The target is a phosphoglycolate phosphatase from Alphaproteobacteria, and the sequence shown may cover only one domain of the enzyme. The site is a surface patch of helices and adjoining loops, addressed here by a 65-residue minibinder.

Target sequence: MKYKYAVFDWDGTLADTYPVISAAYDYTFDKMGLLRIPYDEIKRITSTLQNKDTLGYVFKERRDEAAGYFYEYIEKFHTDRLAPMFGAEKLLGFCCEKGLECYLITNKKTRFIKEELEKLGFGKYFKKVVAAGEYAEDKPHPLACHAVFDNRLPPAGEIVVIGDGEADVKTAAAFEHDGERAECIIYDPKRKYRGPEPDHKIESLIEAAAILEKE

Starting binder: MESFWSSAYRAYLSLSEDENDDEAFNLFVKGAALFRKKGMGKEAFREFLKLPREKQREILEKLSR

At the site, target F86, F94, I206, A209 and A210 supply nonpolar surface, among polar and charged residues that include K90, E97, K98, E203, S204, E207 and E213. The binder faces them mainly with its first two helices. All structures and outcomes here are computed, and none has been checked by experiment. Each variant is made from, and compared with, the working design, meaning the best-ranked binder up to that point.

## Variant 1: F25I

Binder F25, in helix 2, rests against target K90, F94 and I206. Its replacement with isoleucine ranks worse than the starting design. The model cannot place this variant reliably, so no new contacts can be assigned. A shorter, β-branched side chain probably cannot cover the surface that the phenyl ring spans.

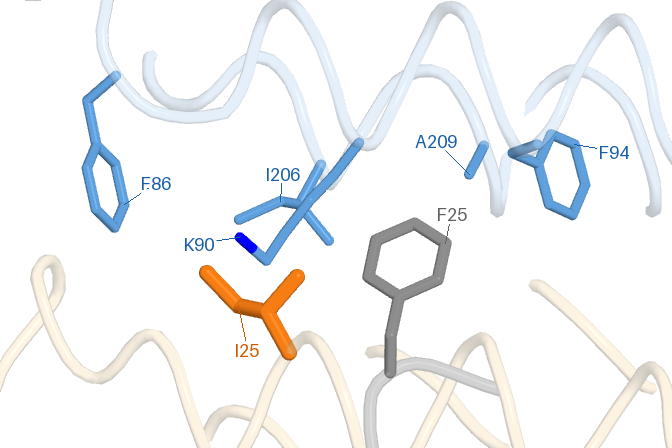
F25I beside target F86, K90, F94, I206 and A209, with the old side chain in gray, the new one in orange and target residues in blue. Dashes in these pictures mark polar contacts in a single prediction; the text counts only contacts that most of the models share.

## Variant 2: F25L, F28Y, R36Y

These replacements all fall in binder helix 2, where F25 meets target K90, F94 and I206, F28 lies against I206, and R36 grazes I211. The combination is computed to be unfavorable, and its binding geometry is uncertain. Altering both rings next to target I206 may disturb the nonpolar packing, although this variant cannot single out a cause.

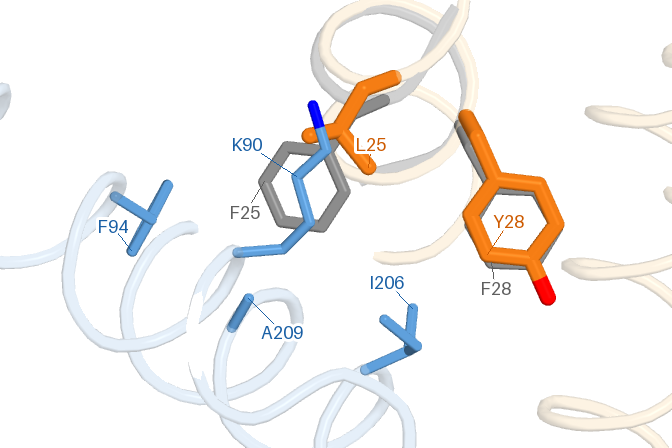
F25L and F28Y, overlaid on the earlier design's pose, with target K90, F94, I206 and A209.

## Variant 3: Y9A, F25E, A32V

Binder Y9, in helix 1, contacts target F86 and I206. In helix 2, F25 sits against target K90, F94 and I206, while A32 only brushes A210. With all three replaced, the binder is less likely to bind, by the model, and no dependable complex emerges. Y9A removes a ring, F25E puts a charge on largely nonpolar surface and A32V adds bulk, and any of these could contribute.

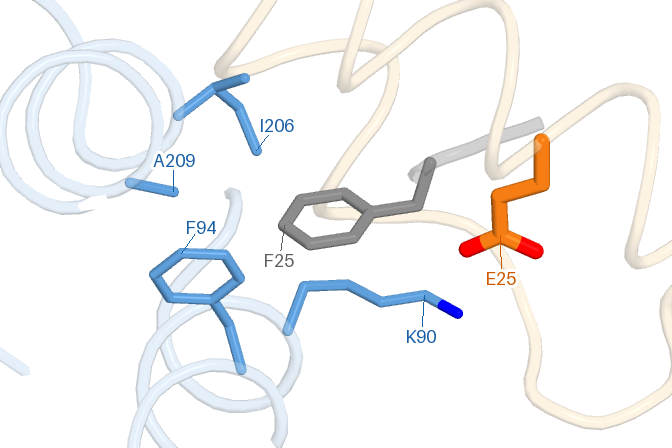
F25E, superimposed on the earlier design's pose, with target K90, F94, I206 and A209.

## Variant 4: S3L

Leucine replaces S3, which lies in the binder's N-terminal loop and touches target E203. The variant ranks worse, and its position on the target is unresolved. A larger, nonpolar side chain may be a poor neighbor for an exposed carboxylate that a small serine can approach easily.

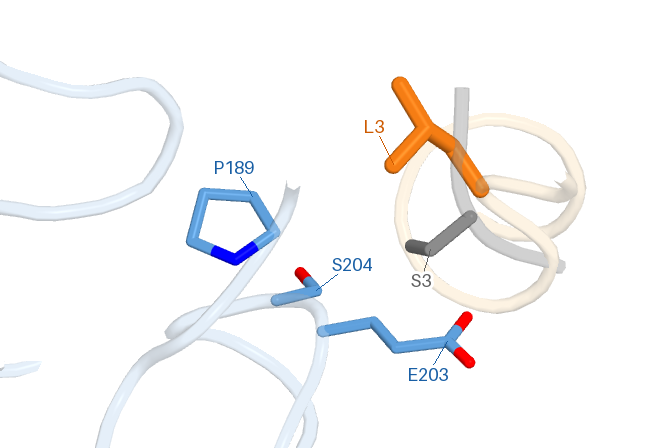
S3L with target P189, E203 and S204.

## Variant 5: R36Y

R36Y is now made alone, at a helix 2 position that makes only glancing contact with target I211. The ranking is essentially unchanged, and the starting design is retained. The tyrosine lies against target K214, apparently exchanging one peripheral contact for another. This suggests that the loss in variant 2 owes more to the replacements at binder positions 25 or 28.

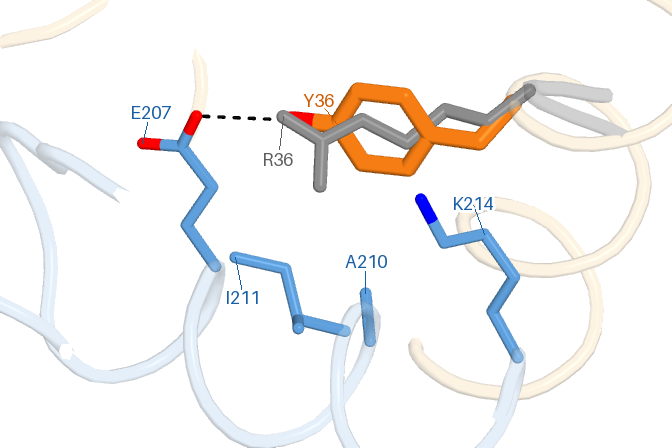
R36Y with target E207, A210, I211 and K214.

## Variant 6: N20F, F25H, N26G

Binder loop residue N20 forms a backbone hydrogen bond with target K90. In helix 2, F25 contacts target K90, F94 and I206, and N26 just reaches E97. Replacing the three together is computed to be unfavorable and leaves no trustworthy docked arrangement. Histidine is smaller and more polar than phenylalanine, glycine tends to destabilize helices, and N20F could reshape the loop, but these effects cannot be separated here.

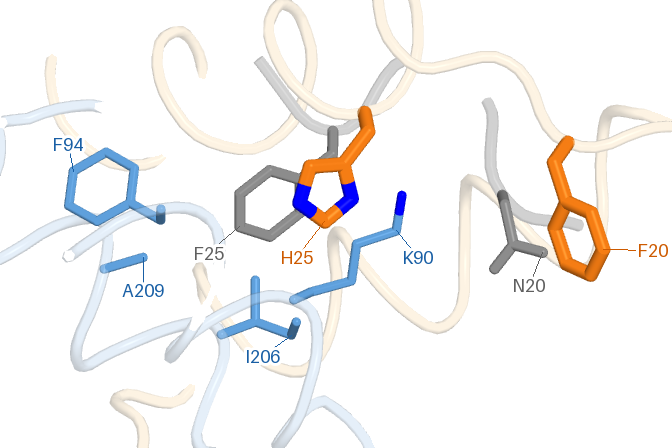
F25H and N20F, overlaid on the earlier design's pose, with target K90, F94, I206 and A209.

## Variant 7: W5H, R10W, A33Y

In binder helix 1, W5 leans on and hydrogen-bonds to target E207, and R10 contacts target F86. In helix 2, A33 sits against target E213 and K214. The triple replacement ranks worse, and the model settles on no clear binding mode. Lost ring surface at position 5 or crowding at positions 10 and 33 are plausible causes.

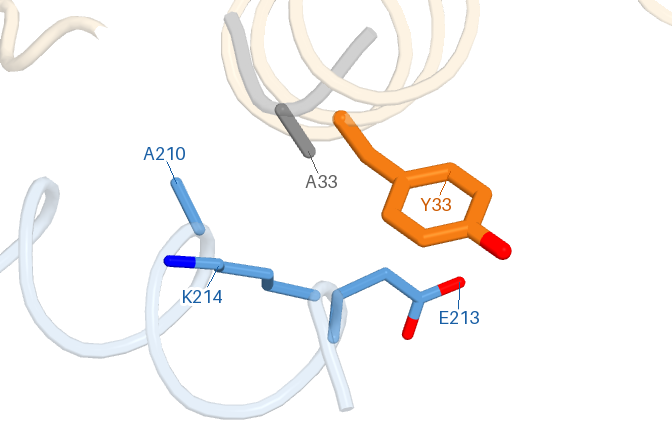
A33Y with target A210, E213 and K214.

## Variant 8: F25L

On its own, F25L exchanges the binder ring that meets target K90, F94 and I206 for an aliphatic side chain. By the model, this variant is less likely to bind, and its placement is uncertain. F25L is therefore enough to cause a loss like that of variant 2. Since leucine is hydrophobic and well suited to helices, β-branching cannot be the whole explanation for F25I, and the position probably needs the size and flat face of phenylalanine.

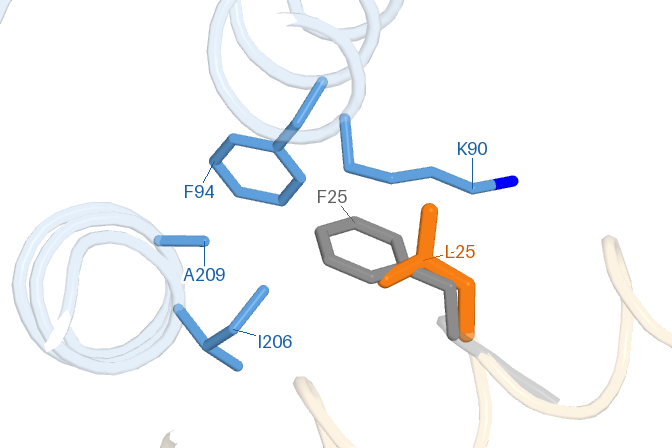
F25L, laid over the earlier design's pose, with target K90, F94, I206 and A209.

## Variant 9: S3R

Arginine takes the place of binder S3, the loop residue next to target E203. The replacement is computed to be unfavorable. No reliable complex is predicted, so there is no evidence of the salt bridge that these opposite charges might form. With leucine and arginine both ranking below serine, added bulk or an altered loop conformation is a likelier cause than polarity.

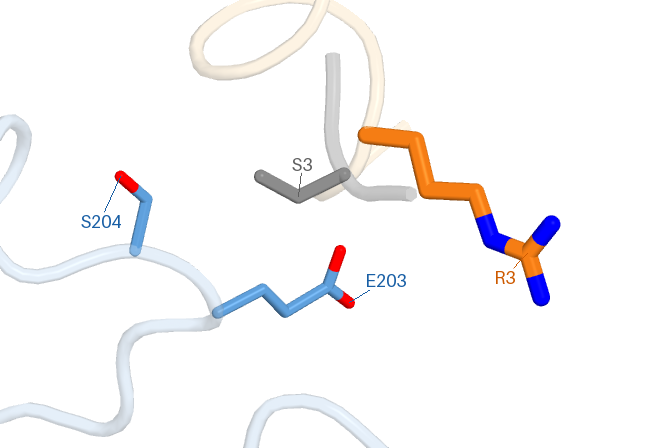
S3R, superimposed on the earlier design's pose, with target E203 and S204.

## Variant 10: S6D

Binder S6, in helix 1, contacts target F86 and hydrogen-bonds to target S204. With aspartate here the binder ranks far better, and this variant becomes the working design.

D6 keeps both interactions and also packs against target S204. Elsewhere, binder W5 gains contact with target I206 and A210, and binder Y9 with target K90. The binder gives up the S3 contact with target E203, the W5 hydrogen bond to target E207 and the N20 backbone bond to target K90. A carboxylate is a strong hydrogen-bond acceptor, so D6 may anchor helix 1 in a position that seats its aromatic residues more fully on the nonpolar patch.

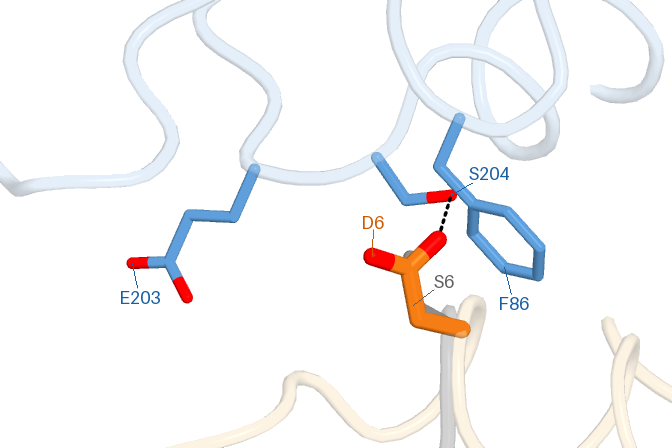
S6D with target F86, E203 and S204.

## Variant 11: N26R

In the S6D background, arginine replaces helix 2 residue N26, which lightly touches target F94, E97 and K98. The variant ranks about level with the working design and is not kept. R26 lies near the like charge of target K98, while binder K30 gains a salt bridge with target E213 and binder F25 reaches target A209. The repulsion and the added contacts may roughly cancel.

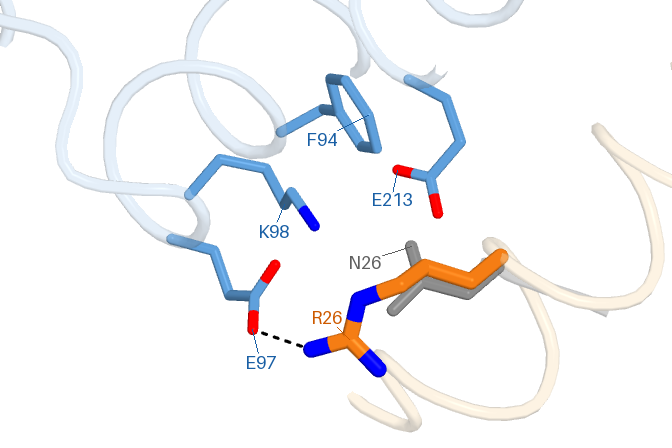
N26R with target F94, E97, K98 and E213.

## Variant 12: E2L

E2L removes a negative charge from the binder's N-terminal loop, at a residue with no persistent target contact. The result is computed to be strongly unfavorable.

L2 has no lasting contact either, but the interface shifts. Binder W5 leaves target I206 and A210, and binder Y9 leaves target K90. Interactions seen in the starting design return, pairing binder S3, W5 and D22 with target E203, E207 and K90, respectively. Direct contacts do not explain this. One possibility is that an acidic residue near the start of helix 1 stabilizes that helix and its seating.

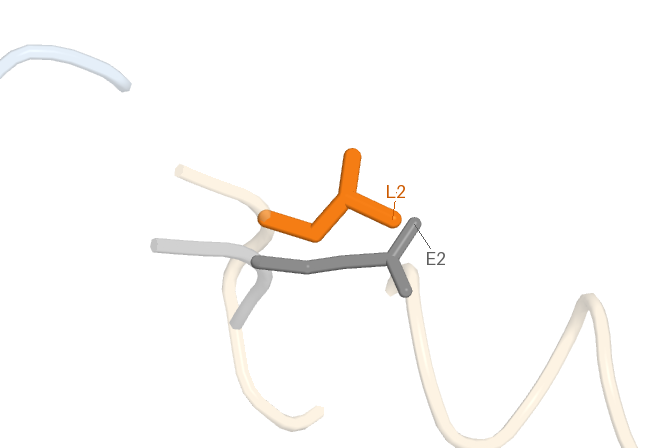
E2L, with no target residue close enough to be drawn.

## Variant 13: W5Y, E17P, K30R

Binder W5 lies against target S204, I206, E207 and A210. Binder E17 is in a loop with no stable target contact, and K30, in helix 2, skims target E213. The variant ranks better, and all three replacements join S6D in the working design.

Y5 retains target I206, E207 and A210 but not S204, and neither P17 nor R30 engages the target steadily. Tyrosine may fit this surface more neatly, proline may stiffen the loop and arginine may support helix 2, but the gain cannot be assigned to any one of them.

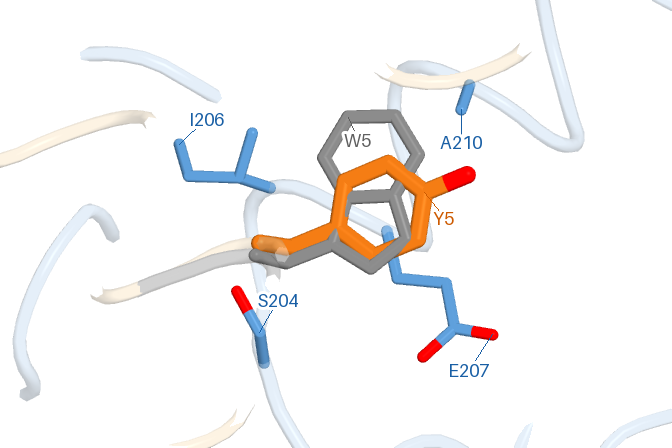
W5Y with target S204, I206, E207 and A210.

## Variant 14: E2L

E2L is applied to the updated working design, where binder E2 still has no consistent target contact. This variant is much less likely to bind, by the model. L2 stays clear of the target, yet binder Y5 loses target I206 and A210, and binder Y9 loses target K90. New contacts from binder D22, F25 and V29 to target K90, A209 and F94, respectively, do not compensate. The same helix 1 losses in both backgrounds support an indirect role for E2.

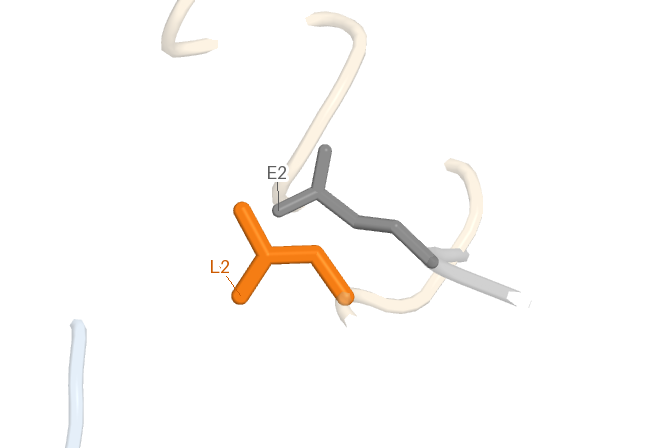
E2L, with no target residue near enough to appear.

## Variant 15: N26R, A32L, K38H

Of these helix 2 residues, binder N26 brushes target F94, E97 and K98, whereas A32 and K38 make no sustained contact. Together the replacements rank far worse.

R26 forms a salt bridge with target E97, L32 grazes target I206 and H38 remains out of steady contact. Binder V29 gains target E213, while binder Y5 loses target A210. Because N26R alone is about neutral in an earlier background, the bulk of L32 is a plausible cause, though it is not isolated. A new salt bridge does not ensure a better predicted interface.

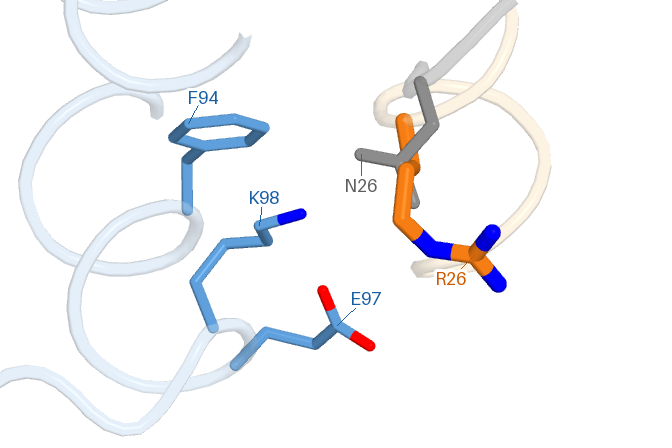
N26R with target F94, E97 and K98.

## Variant 16: Y9H

Histidine replaces binder Y9, whose ring extends from helix 1 to target F86, K90 and I206. The change is computed to be highly unfavorable, and the binder no longer has a well-defined place on the target. The smaller, more polar ring probably cannot bridge these side chains. A need for a large aromatic residue would also fit variant 3, which includes Y9A.

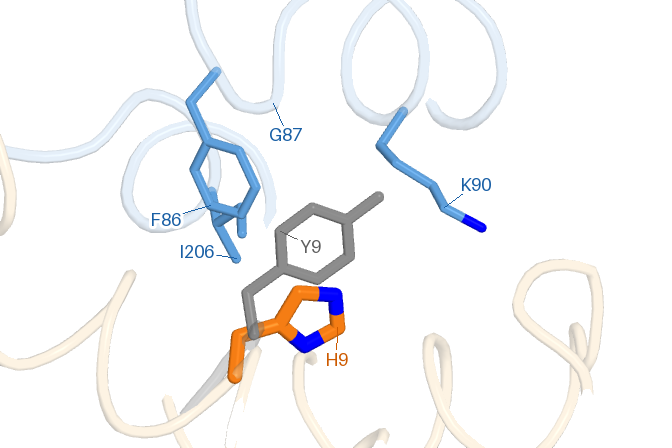
Y9H with target F86, G87, K90 and I206.

## Variant 17: M40L

M40L alters a binder loop residue that has no regular contact with the target. The ranking shows no clear change, so the working design stands. L40 likewise stays off the interface, and an exchange between similarly sized nonpolar side chains appears to be tolerated there.

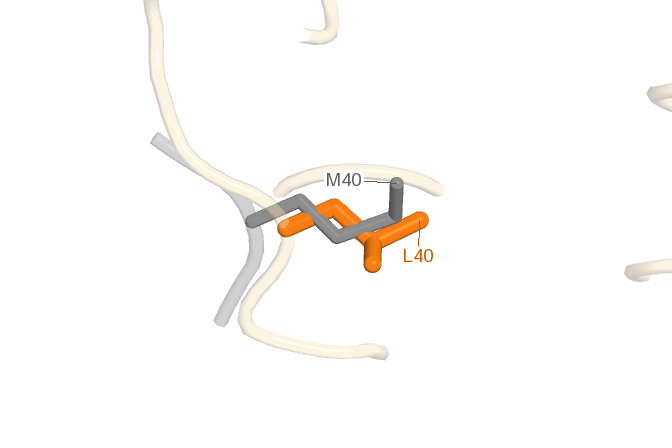
M40L, with no target residue within drawing range.

## Variant 18: R57Y

Tyrosine replaces R57, in binder helix 4, which does not engage the target steadily. By the model, the variant is about as likely to bind as the working design, and it is not carried forward. Y57 forms no lasting target contact, which probably explains why the lost charge matters little.

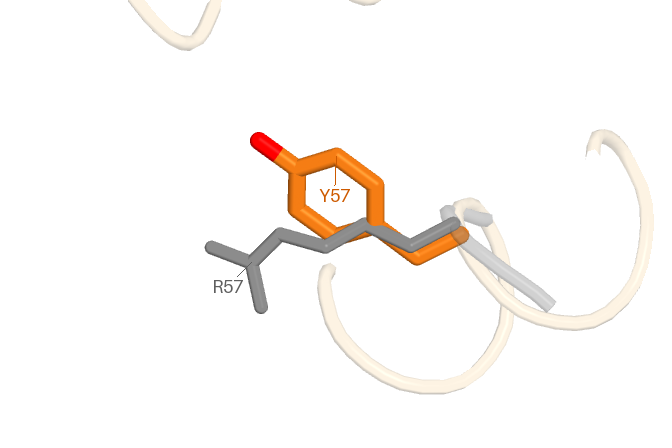
R57Y, with no target residue close enough to be shown.

## Final design and what the target favors

The best design overall is variant 13, which carries W5Y, S6D, E17P and K30R. It ranks far better than the starting binder, and its interface is predicted with confidence.

Final binder: MESFYDSAYRAYLSLSPDENDDEAFNLFVRGAALFRKKGMGKEAFREFLKLPREKQREILEKLSR

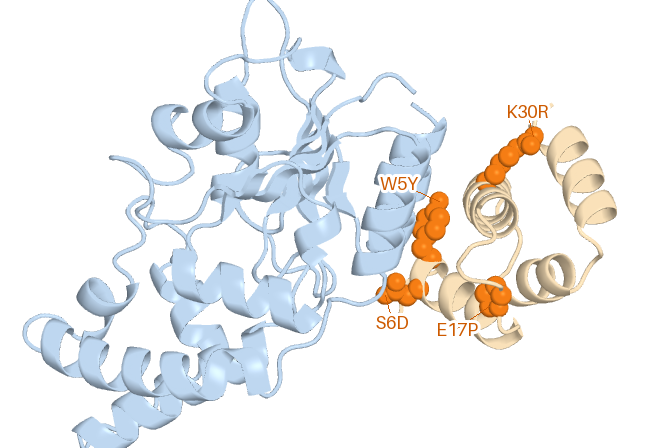
The whole final complex, with the target in pale blue, the binder in pale orange and side chains that differ from the start as orange spheres.

The predictions favor aromatic side chains on the target's nonpolar patch, with a hydrogen-bond acceptor at its edge. In binder helix 1, D6 bonds to target S204 and contacts F86, and it provides the only gain traced to a single replacement. Binder Y5 covers target I206, E207 and A210, binder Y9 spans target F86, K90 and I206, and binder R10 and L13 add packing at target F86. In helix 2, F25 meets target K90 and F94, F28 meets target I206, and V29 fits against target A209 and A210. Binder D22 sits close to the like charge of target E97, a possible weakness that remains untested.

The model prefers phenylalanine at binder position 25 and tyrosine at position 9 over the smaller or more polar alternatives tried. It also favors E2 over leucine, despite the lack of steady contact, and disfavors bulky residues at position 3 in the starting background. The single replacements at binder positions 26, 36, 40 and 57 bring no predicted benefit. Above all, the predictions argue against changes that draw the helix 1 rings away from target K90, I206 and A210, even when a salt bridge forms elsewhere.